# Designing a nanobody against ribonuclease VapC

The target is bacterial ribonuclease VapC: MNVVDSSAWLEYFANDSNASFLARAIERTEKLLVPSLVVYEVFKRVLQQRDEGHALQAVAVMQQGTVVDLDARLALLAARISLERKLPMADSVFLATARVYGATVWTQDADFKDLPGVQFRRHTP

The starting nanobody, numbered sequentially along its chain, is: QLQLVESGGGLVQAGGSMRLSCAASRNIAPYTMGWHRQAPGKQRELVAKIRLTITEYADSVKGRFTISRDNTKNTVYLQMNSLKVEDTAVYYCAAELIFNPHLYWGQGTQVTVSS

Predicted complex (target, then binder):
Amino acid sequence: MNVVDSSAWLEYFANDSNASFLARAIERTEKLLVPSLVVYEVFKRVLQQRDEGHALQAVAVMQQGTVVDLDARLALLAARISLERKLPMADSVFLATARVYGATVWTQDADFKDLPGVQFRRHTP
Amino acid sequence: QLQLVESGGGLVQAGGSMRLSCAASRNIAPYTMGWHRQAPGKQRELVAKIRLTITEYADSVKGRFTISRDNTKNTVYLQMNSLKVEDTAVYYCAAELIFNPHLYWGQGTQVTVSS
């Protein structure tokens, strides 16, 4: 199972330098988990930078994976991760989701580069 | 880099049918795919586009043309029925990204409808 953070989704949707790398996770929709908070972050960013039509298109692509909602059990784990790692709420929900499902993290965020088995590539403008 | 290659154009009599194909070098699922055409002396115009499963058509081709996609082959099609002389043009495949306003274009394929 794979989970992709919001900045990585945006890289893929821009066909930017890491798009081919990220496609290896995003395009295997049968193994793709999509935290609903990542859907929120991507929708908001595409809405701000493009328009609602493109933002809804992004969400429709993301929904080809399995959307994972933030329930109470996941929220408690995310809160513990947030305190232990000193991470913002969104990052801690993302990691909690990866942990619960045993998913491989795909990210451009250096905060996650040292996770076991992480697929990390730095964004290069 | 995304590359688009059109095929299937040629000469056809008015009232006939023709199917154009556009092969993409990458997965087309995150793209809005479209067909545009340019007749001699005219501006390039949108003919049809498909976003996921939602289709849009120029008024001049509604009911005669059908856009479709096969994601397993990374291919987009334009089925053209009841062709008219006015449909004579170079037909271009286009791809629009979600988070980048840049359009990717194919090289075009000529369609000539004879009376």

All structures and binding outcomes here are computational predictions, not laboratory measurements.

## The binder loops facing target F13 and Q57

The starting nanobody is the template, the best design so far, and the first variant changes its Y to L at position 31, R to Y at position 51 and I to L at position 98. Together these are predicted to be strongly deleterious.

In the template, Y31 in CDR1 grazes target N15 and Q57, and R51 in CDR2 rests against Q57. I98 in CDR3 fits against target F13, Q57 and A58, while its backbone hydrogen-bonds to target R50. The variant has no reliable pose, and no single change can be blamed.

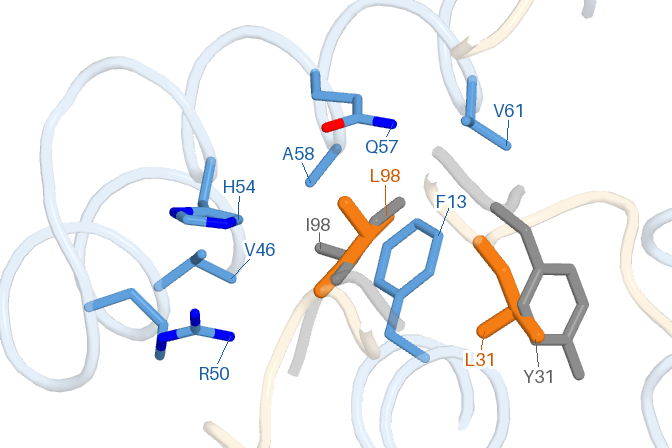
Binder changes I to L at position 98 and Y to L at position 31, with old side chains gray, new ones orange and target residues, including F13, R50 and Q57, blue. Dashes in these pictures mark polar contacts in a single prediction; the discussion ignores those that don't recur across predictions.

Changing only I to Q at position 98 is predicted to be strongly deleterious. The binder can no longer be placed with confidence. Glutamine probably suits this site poorly because it brings a polar amide to the nonpolar surface of target F13 and A58.

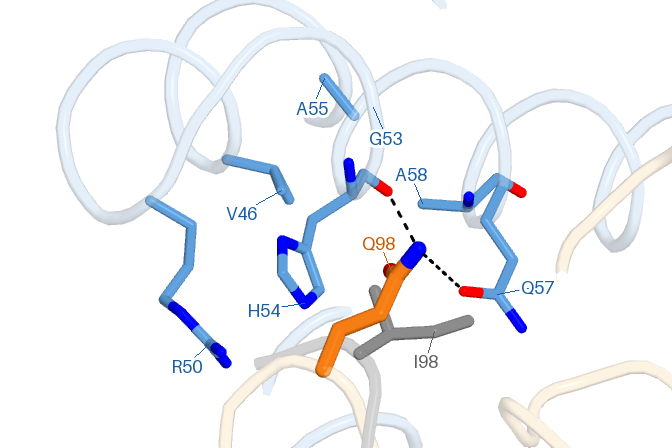
I to Q at binder position 98, near target V46, R50, Q57 and A58.

The next variant changes P to F at position 30, in CDR1, and the predicted effect is deleterious. Proline lies against target Y12 and F13, whereas phenylalanine reaches W9, Y12, I26, E27, T29 and V61 in a shifted pose. Binder R26 gains a salt bridge to target E27, but binder E96 loses its bridge to target R50, and binder T32 its hydrogen bond to target Q57. The shift may cost more than the larger ring gains.

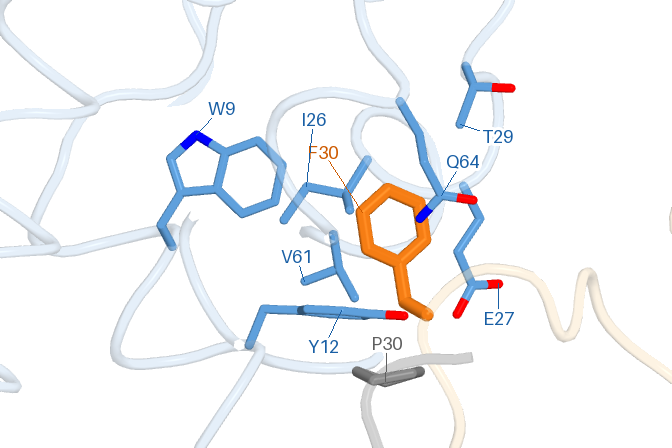
P to F at binder position 30, among target W9, Y12, I26 and V61.

With I to Y at position 98, the prediction is strongly deleterious. No dependable pose remains. The space that isoleucine fills between target F13, Q57 and A58 may be the wrong shape for a long, flat ring.

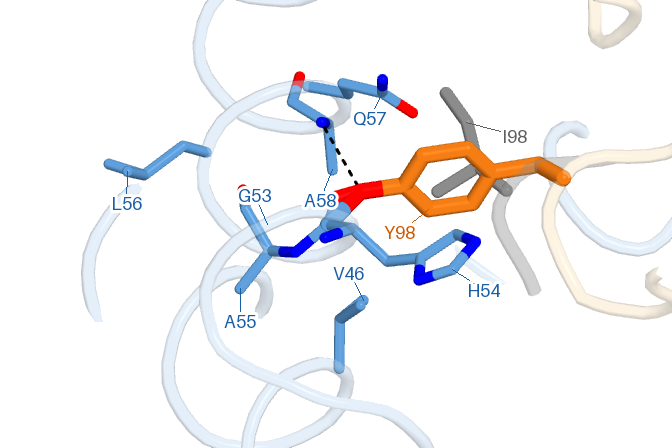
I to Y at binder position 98, near target V46, H54, Q57 and A58.

## CDR3 around target R50

P to L at position 101, further along CDR3, is predicted to be strongly deleterious. The template's proline leans on target R50, but the leucine variant yields no trustworthy complex, so the contacts leave the loss unexplained.

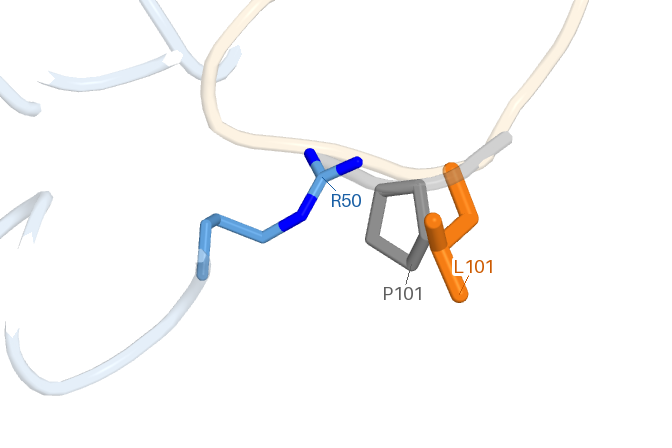
P to L at binder position 101, beside target R50.

Pairing T to V at position 32 with L to W at position 97 is predicted to be deleterious. In the template, T32 hydrogen-bonds to target Q57, while L97 touches target N15 and bonds through its backbone to target R50. Valine lacks threonine's hydroxyl and tryptophan adds much bulk. Either could matter, but the variant's pose is uncertain.

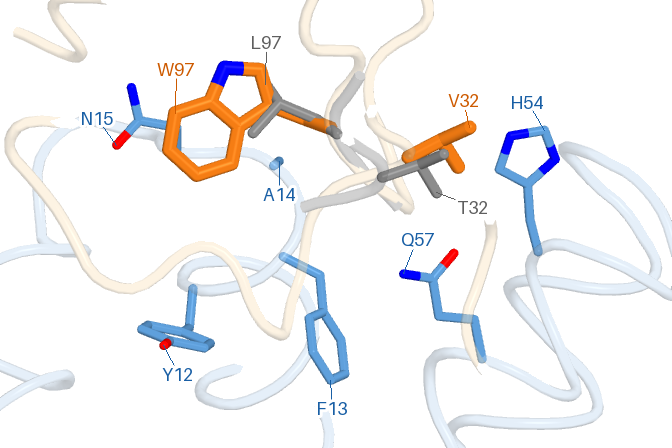
L to W at binder position 97 and T to V at position 32, with target F13, N15 and Q57.

Another variant combines R to L at position 26, L to S at position 52 and F to I at position 99, with a deleterious predicted result. Binder R26 only brushes target N15 and S20, and binder L52 meets target A60. Binder F99 nestles among target L10, F13, A14, R45, V46 and Q49, its backbone hydrogen-bonded to that of F13. Losing this ring is the likeliest cause, although there is no reliable pose to check.

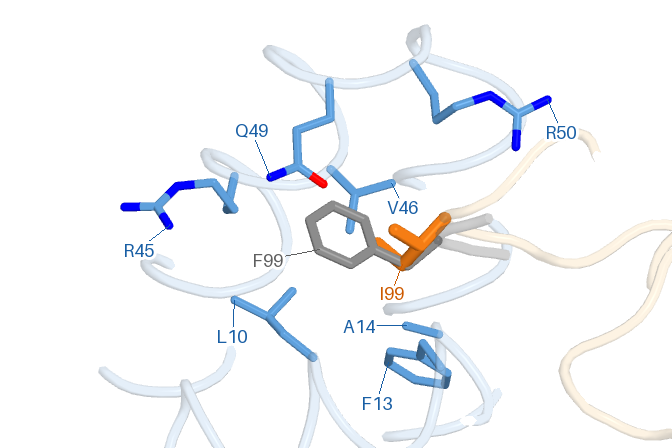
F to I at binder position 99, among target L10, F13, A14 and V46.

R to E at position 26 together with F to I at position 99 is predicted to be deleterious. Again the binder has no convincing placement. The change shared with the previous variant suggests that isoleucine cannot fill the pocket around target F13 and V46, but neither variant isolates it.

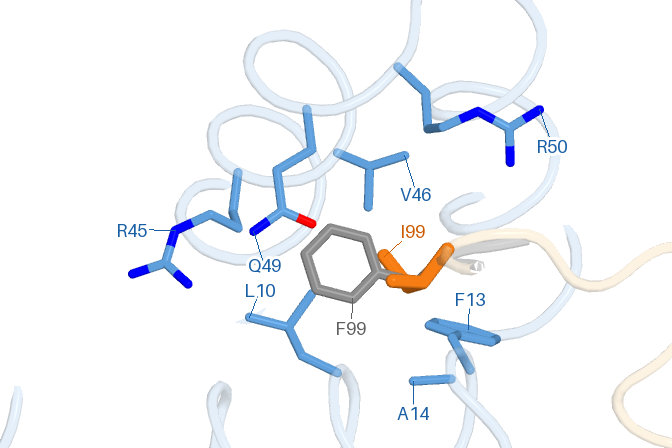
F to I at binder position 99, with target F13, R45, V46 and Q49.

When R to D at position 51 accompanies I to M at position 98, the predicted effect is strongly deleterious. Both original residues touch target Q57, and their replacements cannot be located reliably. Methionine, like leucine, is hydrophobic, so position 98 may need isoleucine's particular branched shape. Both of those variants also alter position 51, however.

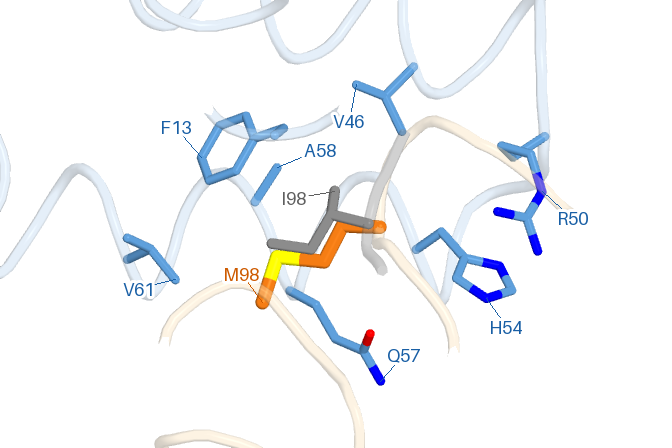
I to M at binder position 98, near target F13, V46, Q57 and A58.

P to Y at position 101 is predicted to be neutral. Tyrosine keeps the contact with target R50 and adds a hydrogen bond to the backbone of target Q49. Proline therefore seems dispensable, and tyrosine's ring and hydroxyl may compensate for its loss in a way leucine cannot. The starting nanobody remains the template.

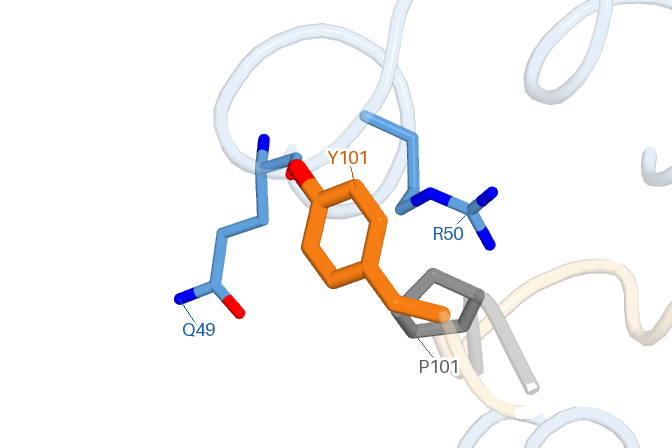
P to Y at binder position 101, beside target Q49 and R50.

## CDR1 and CDR2 near target Q57 and V61

The next variant joins P to F at position 30, Y to F at position 31 and R to N at position 51. The combination is predicted to be beneficial and becomes the template.

Binder F30 sits against target Y12 and V61, and its backbone hydrogen-bonds to target Q57, which binder F31 only skims. Binder N51 keeps arginine's contact with Q57 and adds a hydrogen bond, a natural pairing between amides, while binder L52 gains target V61. Since F30 alone is deleterious, one or both companion changes probably help the interface accommodate it.

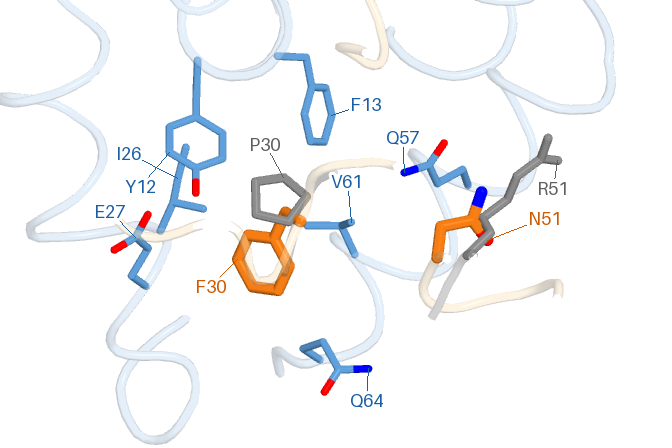
P to F at binder position 30 and R to N at position 51, with target Y12, Q57 and V61.

## Binder position 96 and the loop edges

On this template, E to H at position 96 in CDR3 is predicted to be deleterious. Glutamate forms a salt bridge with target R50 and a hydrogen bond with target H54, whereas histidine makes no lasting contact. Being mostly uncharged, it probably cannot replace a carboxylate beside arginine. Some CDR1 hydrogen bonds also disappear, including that from binder F30 to target Q57.

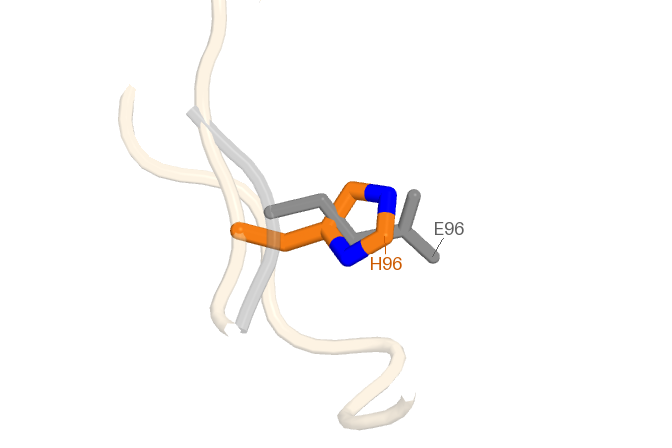
E to H at binder position 96, with the old binder laid onto the new pose.

For E to D at position 96, the prediction is beneficial, and the change is carried forward. Aspartate keeps the salt bridge to target R50 and the hydrogen bond and packing with target H54, though binder F30 and T32 lose their hydrogen bonds to target Q57. The contacts do not explain the gain. One possibility is that the shorter acid gives up less freedom on binding.

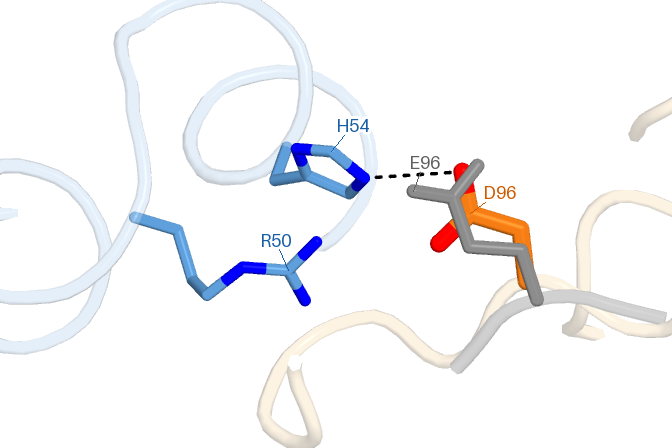
E to D at binder position 96, beside target R50 and H54.

I to L at position 28 and H to R at position 102 are jointly predicted to be beneficial, and both enter the template. Neither position contacts the target consistently, before or after. Elsewhere, binder F31 settles against target F13, binder I98 gains a backbone-to-backbone hydrogen bond with F13, and binder T32 regains its bond to target Q57 as binder N51 loses its own. The effect is probably indirect, through loop shape, and cannot be assigned to either change.

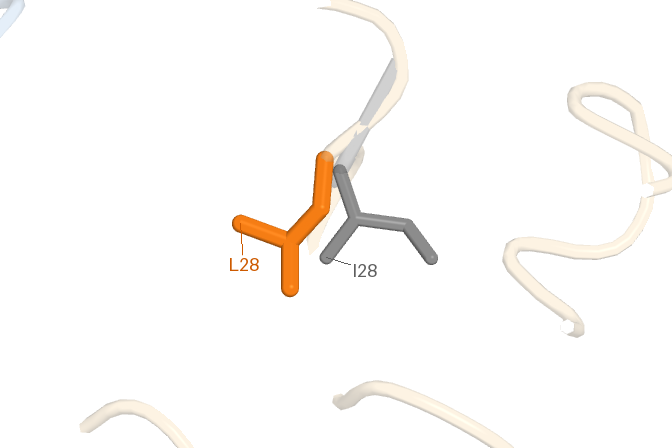
I to L at binder position 28.

A variant with I to V at position 54 and D to E at position 96 is predicted to be strongly deleterious. Binder position 54, in CDR2, has no persistent contact in either form. Binder E96 still bonds to target R50 and H54 but no longer packs against H54, and binder F31 leaves target F13. This agrees with the earlier preference for aspartate, although the valine may contribute to the size of the loss.

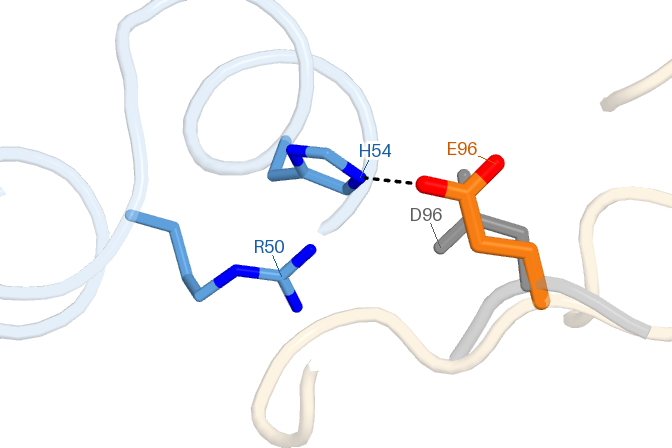
D to E at binder position 96, beside target R50 and H54.

## Binder positions 99 and 30 around target Y12 and F13

On its own, F to L at position 99 is predicted to be deleterious. Leucine retains most of the pocket contacts and the backbone bond to target F13 but misses target R45. Neighbouring binder I98 also loses its backbone bond to F13. The smaller side chain probably fills the pocket less completely.

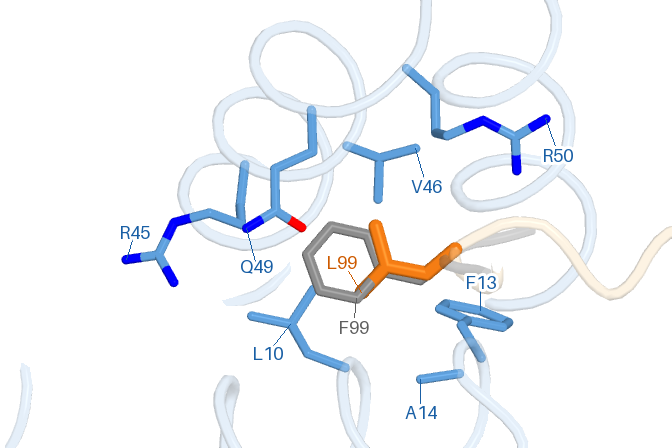
F to L at binder position 99, among target L10, F13, R45 and V46.

The predicted effect of F to M at position 30 is deleterious. In the current template, the ring spans target Y12, I26, E27, T29 and V61, while methionine touches only Y12 and F13. Binder N27 also loses its hydrogen bond to target E27. New bonds from binder F31 and N51 to target Q57 apparently fail to offset these losses.

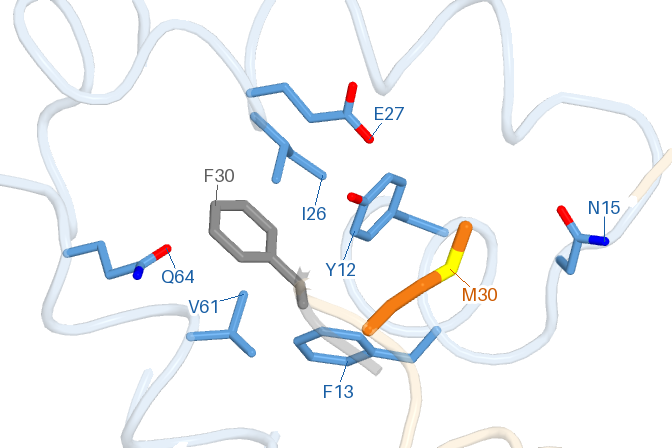
F to M at binder position 30, near target Y12, F13, I26 and V61.

Changing F to W at position 99 is predicted to be deleterious. Tryptophan touches the same target residues as phenylalanine and keeps the backbone bond to target F13, so the contacts offer no explanation. Taken with the leucine and isoleucine variants, the result suggests a pocket matched to phenylalanine's size and shape.

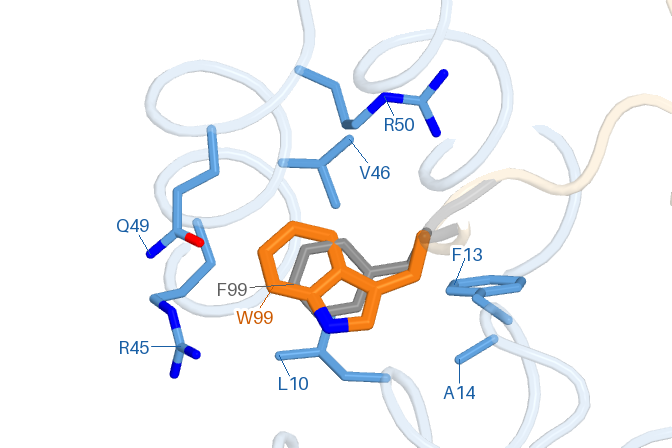
F to W at binder position 99, among target L10, F13, R45 and Q49.

## The whole complex

The best design overall is: QLQLVESGGGLVQAGGSMRLSCAASRNLAFFTMGWHRQAPGKQRELVAKINLTITEYADSVKGRFTISRDNTKNTVYLQMNSLKVEDTAVYYCAADLIFNPRLYWGQGTQVTVSS

It carries I to L at position 28, P to F at position 30, Y to F at position 31, R to N at position 51, E to D at position 96 and H to R at position 102. It is predicted to bind far better than the starting nanobody, and its interface is modelled with confidence.

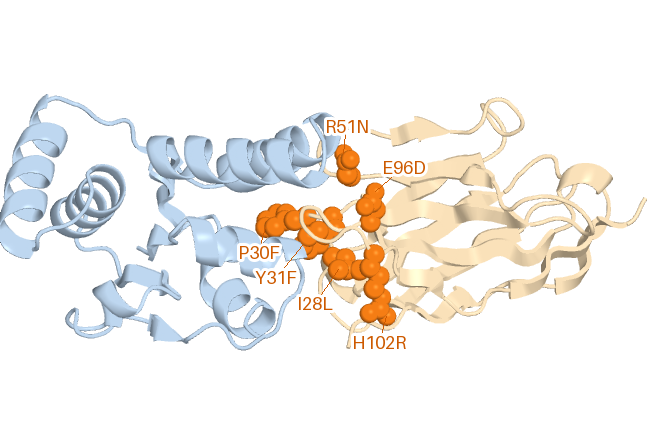
The final complex, with the target pale blue, the binder pale orange and side chains that differ from the start as orange spheres.

## What VapC wants from a binder

The predictions favor a CDR3 anchored by closely fitted hydrophobic side chains: I98 against target F13, V46, Q57 and A58, and F99 in the pocket lined by target L10, F13, A14, R45, V46 and Q49. Beside them they favor a short acid, D96, paired with target R50 and H54, while the CDR3 backbone hydrogen-bonds to target F13 and R50.

In CDR1, they favor F30 over target Y12, I26 and V61 when it comes with binder F31 and N51. Binder R26, N27 and T32 supply polar contacts to target N15, E27 and Q57. Binder L28 and R102 are favored as a pair, despite making no steady contact.

The changes to avoid are polar or bulky residues at position 98, smaller or larger hydrophobic ones at 99, histidine or the longer acid at 96, methionine at 30 and leucine at 101. Even leucine or methionine at 98 deserves caution, though each appears only alongside other changes.